The target is the toxin HicA from Bacillota: MGTCSYRDFITVCTRLGLQQRQSGSRFVWEGVDPKGLYRQVSIHVHAQGRDIPSGTFNKMVKQLGFASEHEFYEFLRKHR

The starting antibody Fv, numbered sequentially along each chain: VH: EVQLQQSGPELVQPGASVKISCKTSGYNFLSLFIHWVKQSHGKSLEWIGGINAYKGITSYKQSFKDKATLTVDKSSSTAYMELNSLTSEDSAVYYCATNNWGYWGQGTLVTVSA VL: DILLTQSPAILSVSPGERVSFSCRASQSVIDNLHWFQQRINGSPRLLIEYADDLQSGIPSRFSGSGSGTDFTLTINSVESEDIADYYCQQTLNHPVTFGSGTKLEIK

Co-folded model of the target and the binder:
């Protein structure tokens, strides 16, 4: 089980083709992913640089269309 | 002031097609993702799909993939939704909305009747 | 598709009363749950984004709470202008879905 910062998560969102906007206390990534699915994911503005709790991370990974955390990390490594 | 101005009501026969426009103003059109939503009388809101105004990339709810076609005209800052092969089940008010859901068009009533 | 169940279907209250609207998701939407007001013959109006972020121009008597699957919209002291239908919406999981709505009536 690896660790993932909110910053790394943002990098993956960007590489998936999602676009960032700010909404109050949040950064929001939204758009159409490579599978043609509309996605909208957010983090709090002050969360950058912190590690994502493992349960929350697993859910967010699946919502972005990855089958597993391993698939997420492989994508991150390829597109960093 | 961001505004989304939709085309007027449509009364059409079954089997016809309609094309609804959503003209935007007061914002950078190319930064928008435009959502389209159906509301049948007495029923909740149903997401149809959306379109990235810059790239033209679309996403549809599966049930609307063969019913609706979303396009944009960048030069007029206008998004369009075409509904084909209309039946009475397509009678509804249709809305466009911005990516943050904070701005909505006024709605376009489509009535399909014999 | 994520089902959003709103209860009750109709709320009938007197002016000045506190009222709460319930929205339950069939699976976790984390905090990607938003609330809309729709007055008769009007377009939907965004009230609350991401469970609890009150939108600019919305009266402070409105508030939202919850996370995961259970969400609440609250009006501290209902006013006559609040007569409307209220909808929850999730945007985390494709396709975007809306709740069935709750109608607010003022006695």
């Amino acid at each position: 089980m690896g660790t993932c910062s909110y910053r790394d998560f943002i990098t993956v969102c960007t590489r998936l083709g999602l676009q960032q906007r700010q909404s109050g206390s949040r950064f929001v990534w939204e758009g159409v992913d490579p599978k043609g699915l509309y996605r909208q994911v957010s983090i709090h503005v002050h969360a950058q640089g912190r590690d994502i709790p493992s349960g929350t991370f697993n859910k967010m990974v699946k919502q972005l269309g990855f089958a597993s955390e391993h698939e997420f990390y492989e994508f991150l490594r390829k597109h960093r | 002031e961001v505004q989304l101005q939709q085309s007027g009501p449509e009364l059409v026969q079954p089997g016809a097609s309609v094309k609804i426009s959503c003209k935007t103003s007061g914002y950078n059109f190319l930064s928008l993702f435009i959502h389209w939503v159906k509301q049948s009388h007495g029923k909740s809101l149903e997401w149809i799909g959306g379109i990235n105004a810059y790239k033209g990339i679309t996403s549809y709810k599966q049930s609307f993939k063969d019913k609706a076609t979303l396009t944009v005209d960048k030069s007029s800052s206008t998004a369009y939704m075409e509904l084909n092969s209309l039946t009475s089940e397509d009678s509804a008010v249709y809305y466009c909305a911005t990516n943050n859901w904070g701005y909505w068009g006024q709605g376009t009533l489509v009535t399909v009747s014999a | 598709d994520i089902l959003l169940t709103q209860s009750p279907a109709i709320l009938s209250v007197s002016p000045g009363e506190r009222v709460s609207f319930s929205c339950r998701a069939s699976q976790s939407v984390i905090d990607n749950l938003h609330w809309f007001q729709q007055r008769i013959n009007g377009s939907p109006r965004l009230l609350i984004e991401y469970a609890d972020d009150l939108q600019s121009g919305i009266p402070s008597r409105f508030s939202g709470s919850g996370s995961g699957t259970d969400f609440t919209l609250t009006i501290n002291s209902v006013e006559s202008e609040d007569i409307a239908d209220y909808y929850c919406q999730q945007t985390l999981n494709h396709p975007v879905t809306f709740g069935s709505g709750t109608k607010l009536e003022i006695k």

All structures and outcomes here are computed, not measured, with the effect of each change inferred from how a prediction rates the interface.

## Mutant 1

Heavy-chain Thr58, which grazes target Val32, changes to Phe, and light-chain Asp53, salt-bridged to target Arg26, changes to Met. The mutant shows poorer predicted binding, so the starting design remains the parent sequence. Phe58 makes only glancing contact. Met53 lies against target Ser23, Gly24 and Arg26, but being uncharged, it probably cannot make up for the salt bridge.

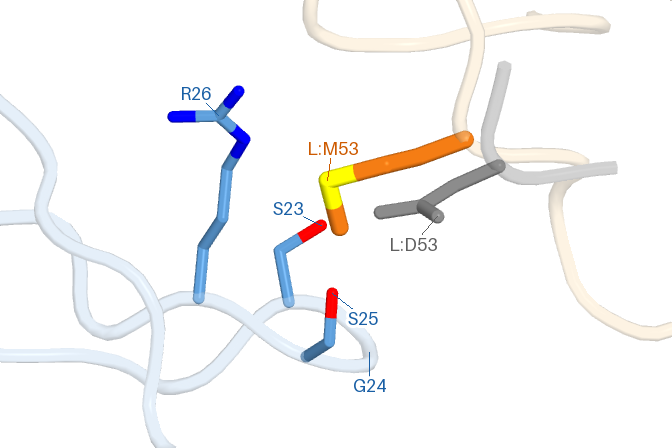
Light-chain Asp53 to Met near target Ser23 and Arg26, with the old side chain gray, the new one orange and the target blue. Only one of the repeated predictions is pictured each time, with dashes for its possible hydrogen bonds; the text counts only contacts that most of the models share.

## Mutant 2

Heavy-chain Thr58 changes to Asn, heavy-chain Asn99 to Gln, and light-chain Leu92 to Ile. Asn99 hydrogen-bonds to target Glu30, and Leu92 rests against target Gln63. What these changes do is reduce predicted binding. The longer Gln99 bonds to target Gln19 instead, while the other contacts hardly change, so position 99 is the likeliest cause.

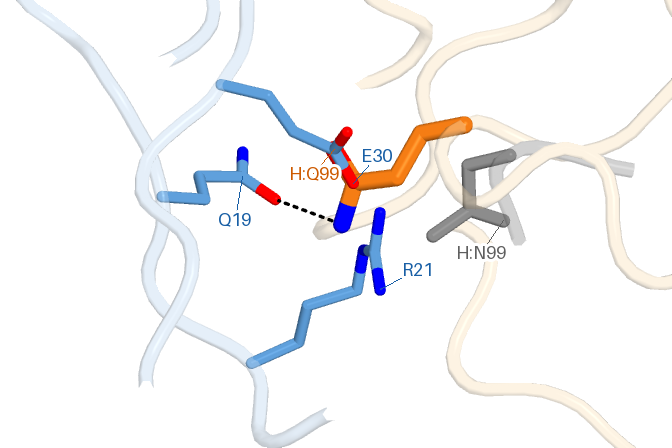
Heavy-chain Asn99 to Gln, with target Gln19, Arg21 and Glu30.

## Mutant 3

Heavy-chain Phe33, lying against target Val32 and Tyr38, changes to Val. Light-chain His94, which contacts target Leu37 and bonds to the Tyr38 backbone, changes to Glu. The predicted result is a large loss relative to the parent sequence. No reliable complex emerges, perhaps because both changes disturb the same largely hydrophobic patch.

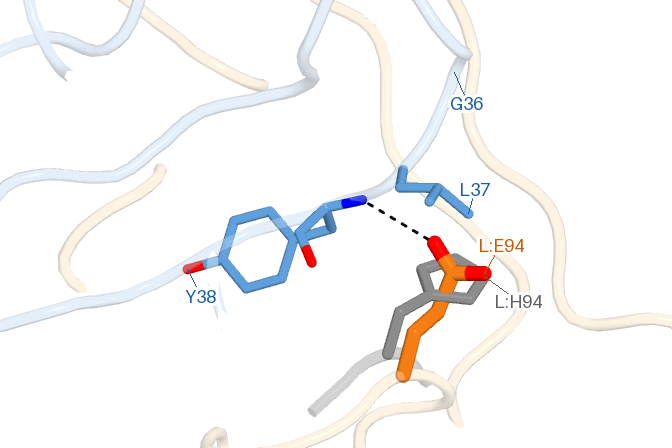
Light-chain His94 to Glu, beside target Leu37 and Tyr38.

## Mutant 4

Heavy-chain Phe33 changes to His, and light-chain Val96 to Ile. Both original residues contact target Tyr38. This mutant shows weaker predicted binding. His33 keeps Tyr38 but loses target Val32, while Ile96 and heavy-chain Trp47 lose Tyr38. Despite new contacts elsewhere, the fit around this tyrosine seems to loosen.

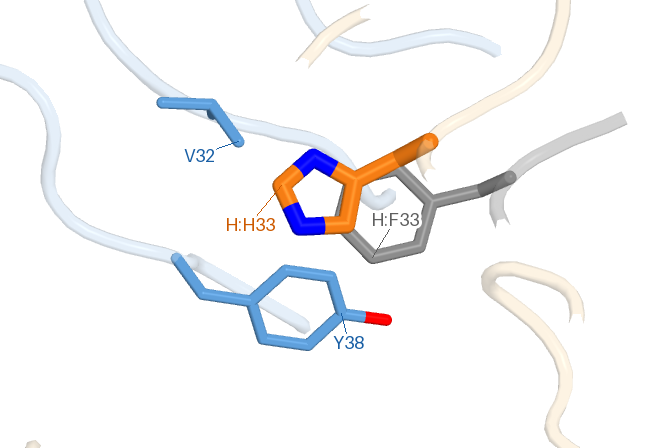
Heavy-chain Phe33 to His, with target Val32 and Tyr38.

## Mutant 5

Heavy-chain Phe33 changes to Leu, and heavy-chain Asn99, the partner of target Glu30, to Asp. The pair sharply reduces predicted binding. The complex cannot be placed with confidence. Repulsion between Asp99 and Glu30 is plausible, though Leu33 may contribute.

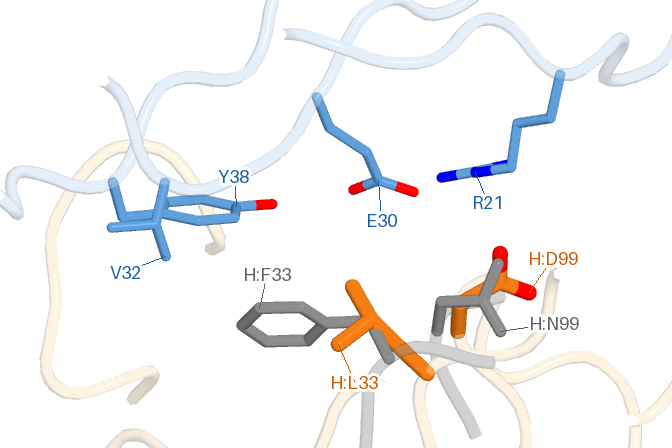
Heavy-chain Asn99 to Asp and Phe33 to Leu, near target Glu30 and Tyr38.

## Mutant 6

Heavy-chain Phe33 changes to Gln, as does light-chain Glu49, which forms a salt bridge with target Arg21 and a hydrogen bond with Ser23. The result for predicted binding is a heavy loss against the parent sequence. There is no dependable structure to explain it, but polar Gln may be a poor neighbour for target Val32 and Tyr38.

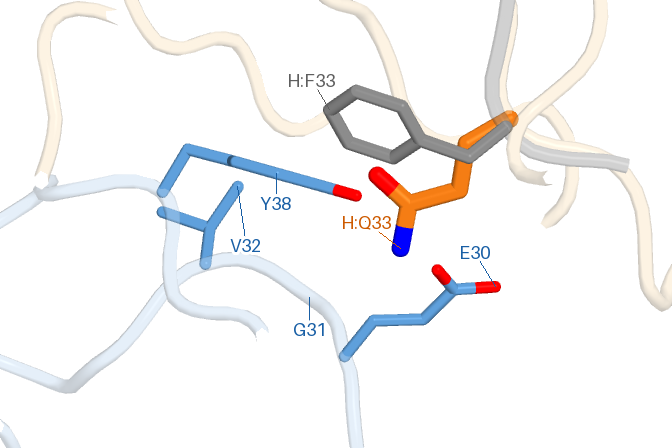
Heavy-chain Phe33 to Gln, overlaid on the parent's pose near target Val32 and Tyr38.

## Mutant 7

Heavy-chain Ser59, which touches target Val32 and bonds to the Gly36 backbone, changes to Thr. Light-chain Glu49 changes to Gly and Asp53 to Gln; these acids pair with target Arg21 and Arg26. The mutant shows far poorer predicted binding. Its placement is uncertain, and removing both arginine partners together is a likely reason.

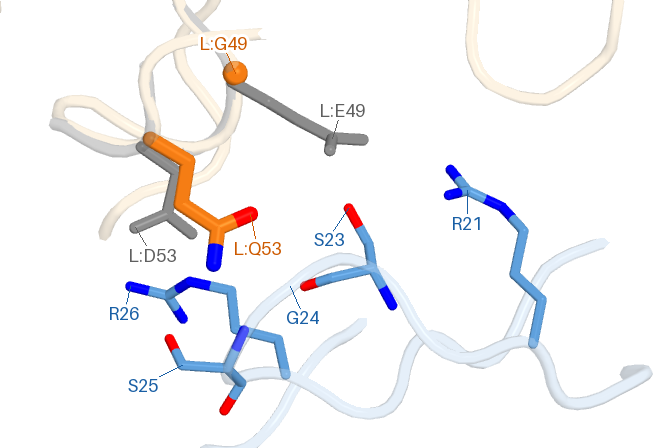
Light-chain Asp53 to Gln and Glu49 to Gly, overlaid on the parent's pose near target Arg21 and Arg26.

## Mutant 8

Heavy-chain Ser31, with no steady target contact, changes to Lys, and heavy-chain Asn99, bonded to target Glu30, changes to Ser. What this does is boost predicted binding, and the mutant becomes the parent sequence. Lys31 brushes target Gln19, and Ser99 sits against target Arg21. Heavy-chain His35 and the Asn100 backbone now bond to Glu30, suggesting that a smaller residue 99 lets its neighbours engage.

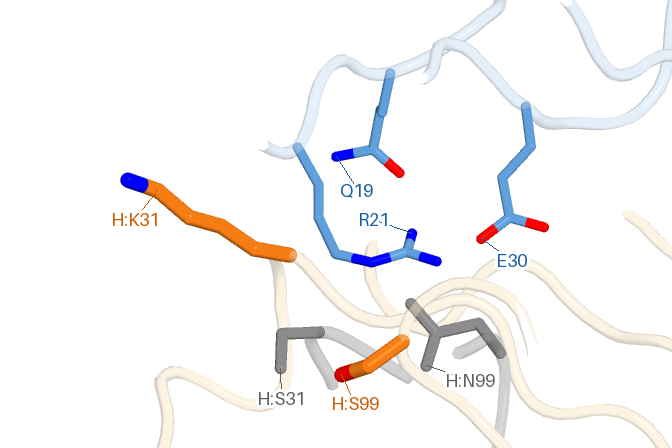
Heavy-chain Asn99 to Ser and Ser31 to Lys, with target Gln19, Arg21 and Glu30.

## Mutant 9

In the heavy chain, Phe33 changes to Val, Ile57 to Leu, and Asn100 to Ser. Phe33 now covers target Glu30 to Val32 plus Tyr38, Ile57 touches Val32, and Asn100 contacts target Arg21, Val28, Glu30 and Gln40. Predicted binding is level with the parent sequence, which is retained. Val33 keeps only Glu30, and Leu57 keeps Val32. New hydrogen bonds, from Ser100 to Glu30 and from heavy-chain Asn52 to the Val32 backbone, may offset the lost packing.

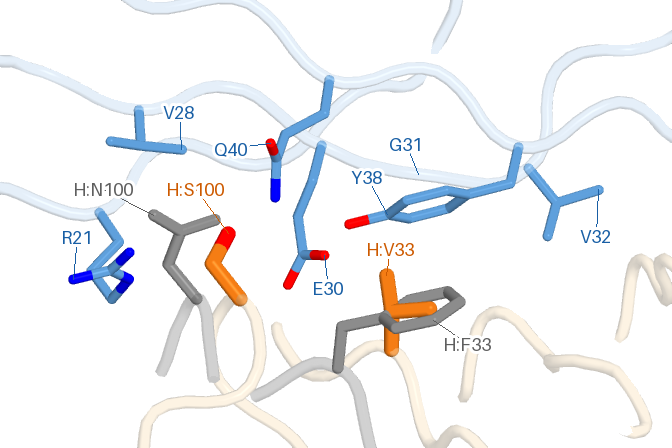
Heavy-chain Asn100 to Ser and Phe33 to Val, around target Glu30, Val32 and Tyr38.

## Mutant 10

Heavy-chain Leu30, whose backbone bonds to target Gln19, changes to Phe. Heavy-chain Ser99, against target Arg21, returns to Asn, and light-chain Gln55, grazing target Ser23, changes to Gly. The mutant shows poorer predicted binding. Phe30 and Gly55 make little or no contact. Asn99 regains target Glu30 while heavy-chain His35 and Asn100 lose their bonds to it, again suggesting that position 99 should be small.

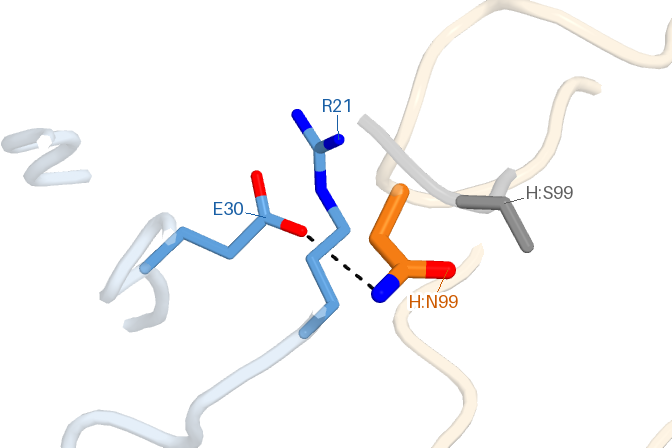
Heavy-chain Ser99 to Asn, with target Arg21 and Glu30.

## Mutant 11

Light-chain Asp31, which pairs with target Lys59 and bonds to Gln63, changes to Phe. Light-chain Asn32, bonded to target Gln63 and the Gln40 backbone, changes to Asp. These changes greatly reduce predicted binding. Phe31 touches Lys59 without any polar bond, and Asp32 keeps only Gln63. Other bonds to target Gln40 and Glu30 also vanish, so a wider polar network probably suffers.

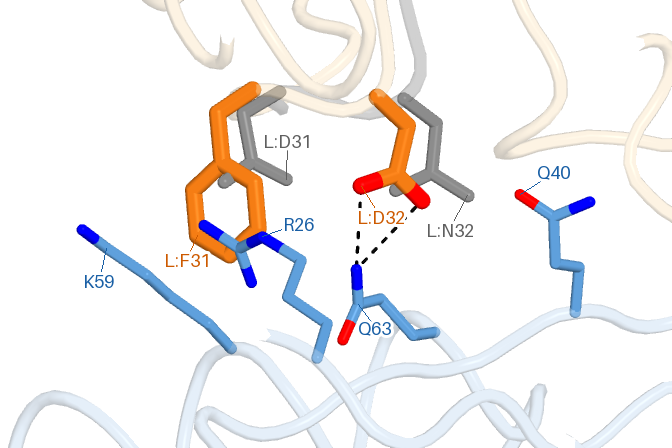
Light-chain Asp31 to Phe and Asn32 to Asp, near target Gln40, Lys59 and Gln63.

## Mutant 12

In the heavy chain, Leu30 (bonded to target Gln19) changes to Ile, Phe33 (over target Val32 and Tyr38) to Trp, and Ser59 (at target Val32 and Gly36) to Arg. The predicted result is a large loss relative to the parent sequence. Arg59 keeps its contacts, but Ile30 detaches and Trp33 only skims the target. The antibody shifts, and heavy-chain His35 and Trp47 leave Tyr38, possibly because of the added bulk.

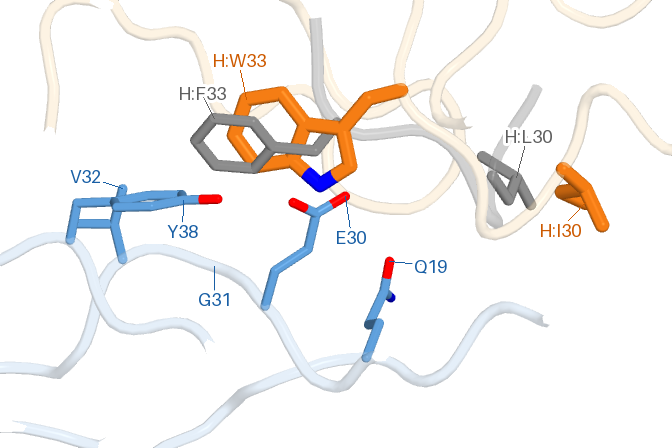
Heavy-chain Phe33 to Trp and Leu30 to Ile, near target Gln19, Val32 and Tyr38.

## Mutant 13

Heavy-chain Phe33 changes to Val, and light-chain His94, resting on target Leu37, changes to Ala. This mutant shows much weaker predicted binding. Val33 loses target Glu30 and Tyr38, and Ala94 scarcely reaches Leu37. Since Val33 is tolerated in mutant 9, suspicion falls on losing His94, though that change is not tested alone.

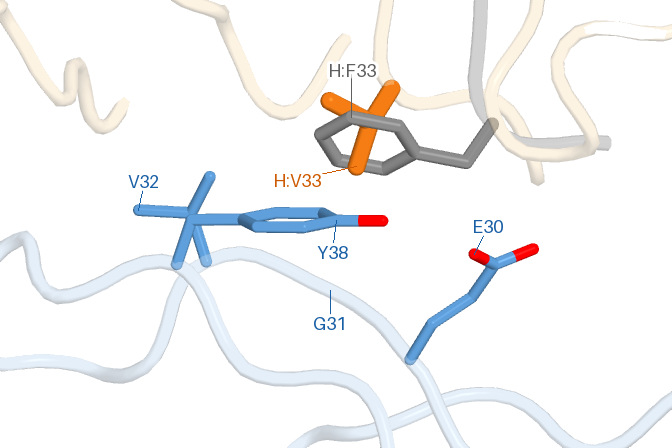
Heavy-chain Phe33 to Val, with target Glu30, Val32 and Tyr38.

## Mutant 14

In the heavy chain, Tyr54 changes to Asp, Asn100 to Ser, and Trp101 to Phe. Tyr54 has no steady contact, Asn100 bonds to target Glu30 and Gln40, and Trp101 grazes target Tyr38 and Gln40. Together they raise predicted binding, giving a new parent sequence. Asp54 and Phe101 make no steady contact, while Ser100 bonds to both target Arg21 and Glu30. A hydroxyl can donate and accept hydrogen bonds, which may suit this charged pair. Light-chain Asp52 also gains a salt bridge to target Arg26.

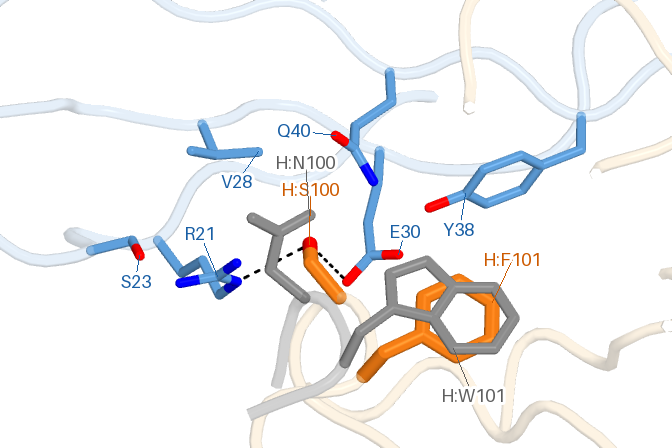
Heavy-chain Asn100 to Ser and Trp101 to Phe, around target Arg21, Glu30 and Gln40.

## Mutant 15

Heavy-chain Ser100, bridging target Arg21 and Glu30, changes to Leu, and light-chain Glu49, paired with Arg21, changes to Gln. The predicted result is parity with the parent sequence, which stays. Leu100 keeps the backbone bond to Glu30 and lies against target Arg21, Val28 and Gln40. Gln49 holds target Ser23 but loses the salt bridge, for which the extra packing may compensate.

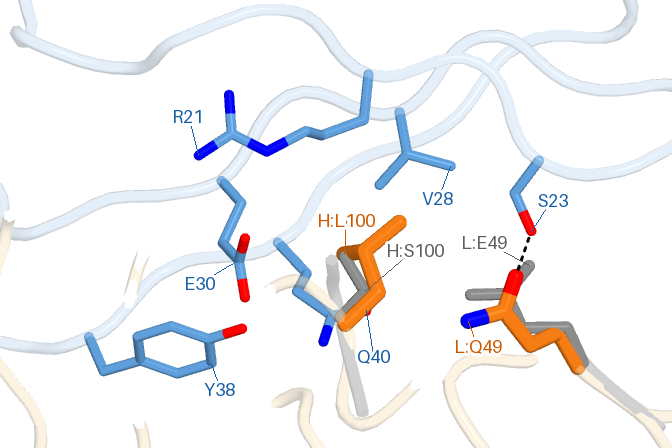
Heavy-chain Ser100 to Leu and light-chain Glu49 to Gln, near target Arg21, Ser23 and Glu30.

## Mutant 16

Heavy-chain Phe33, covering target Glu30 to Val32 and Tyr38, changes to Val, and light-chain Gln55, bonded to target Ser23, changes to Glu. The mutant shows better predicted binding and becomes the parent sequence. Val33 keeps Glu30 and Tyr38, while Glu55 only brushes Ser23. Heavy-chain Asn52 now bonds to the Val32 backbone and heavy-chain Asp54 to target Gln19. Removing the ring may let their loop approach, although other contacts are lost and neither change is isolated.

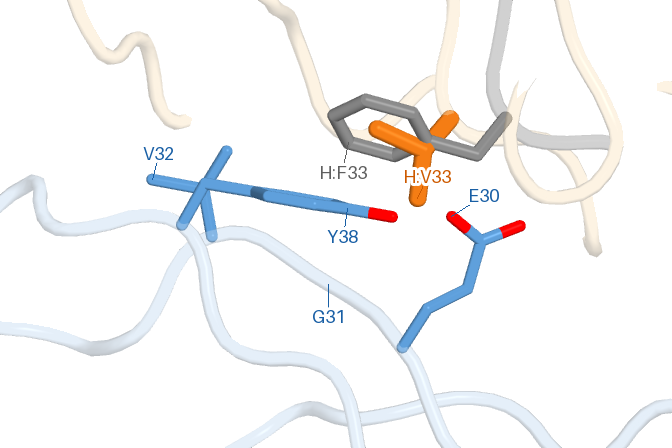
Heavy-chain Phe33 to Val, beside target Glu30, Gly31, Val32 and Tyr38.

## Mutant 17

Heavy-chain Tyr27, grazing target Gln20, changes to Val, and heavy-chain Ser100, bonded to target Arg21 and Glu30, changes to Glu. Light-chain Ile30, against target Lys59 and Lys62, changes to Pro. What this does is cut predicted binding severely. Val27 makes no steady contact, and Pro30 keeps only Lys59. Glu100 pairs with Arg21 but sits close to Glu30, where repulsion may outweigh the gain.

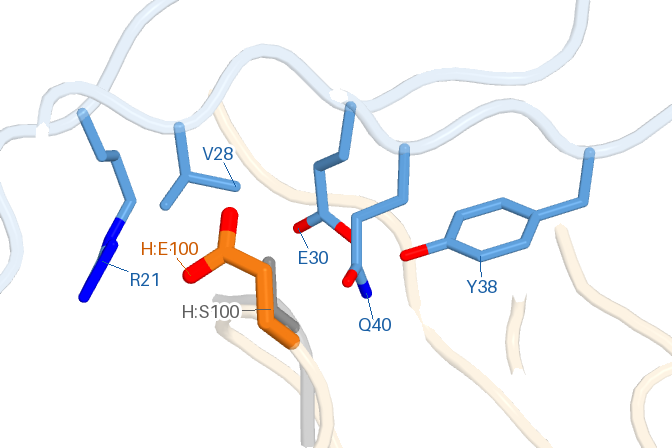
Heavy-chain Ser100 to Glu, with target Arg21, Val28 and Glu30.

## What the target wants

The best design is mutant 16, with a confidently modelled interface and far better predicted binding than the start. It carries heavy-chain Lys31, Val33, Asp54, Ser99, Ser100 and Phe101, and light-chain Glu55.

Its sequence is: VH: EVQLQQSGPELVQPGASVKISCKTSGYNFLKLVIHWVKQSHGKSLEWIGGINADKGITSYKQSFKDKATLTVDKSSSTAYMELNSLTSEDSAVYYCATSSFGYWGQGTLVTVSA VL: DILLTQSPAILSVSPGERVSFSCRASQSVIDNLHWFQQRINGSPRLLIEYADDLESGIPSRFSGSGSGTDFTLTINSVESEDIADYYCQQTLNHPVTFGSGTKLEIK

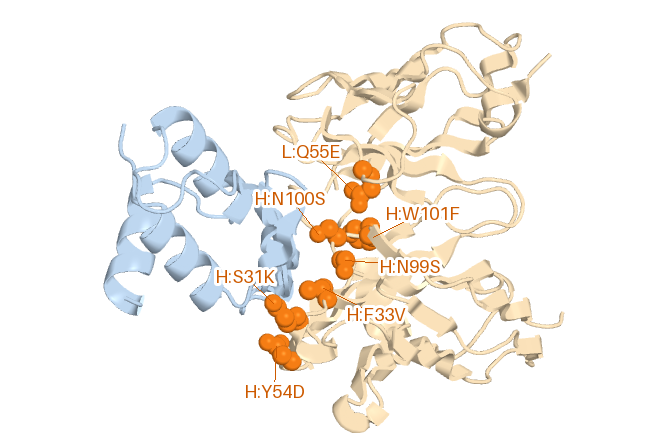
The final complex, with the target pale blue, the antibody pale orange and the changed side chains as orange spheres.

Because the changes come in groups, lessons about single positions are inferences. At target Arg21 and Glu30, the predictions favor a small residue at heavy-chain 99 and an uncharged one at 100, with Ser suiting both. Around target Val32, Leu37 and Tyr38, they favor a close, largely nonpolar fit from heavy-chain Val33, His35, Trp47 and Ile57 and light-chain His94 and Val96, with heavy-chain Asn52 and Ser59 bonding to the target backbone.

In the light chain, they favor an acid at 53 for target Arg26, while the charge at 49 can be traded for other contacts. Hydrogen-bonding side chains at 31, 32, 34, 50 and 91 serve target Gln40 and Gln63. The predictions argue against acids at heavy-chain 99 or 100, extra bulk or polarity at heavy-chain 33, replacing light-chain His94, and disrupting the light-chain Asp31 and Asn32 pair.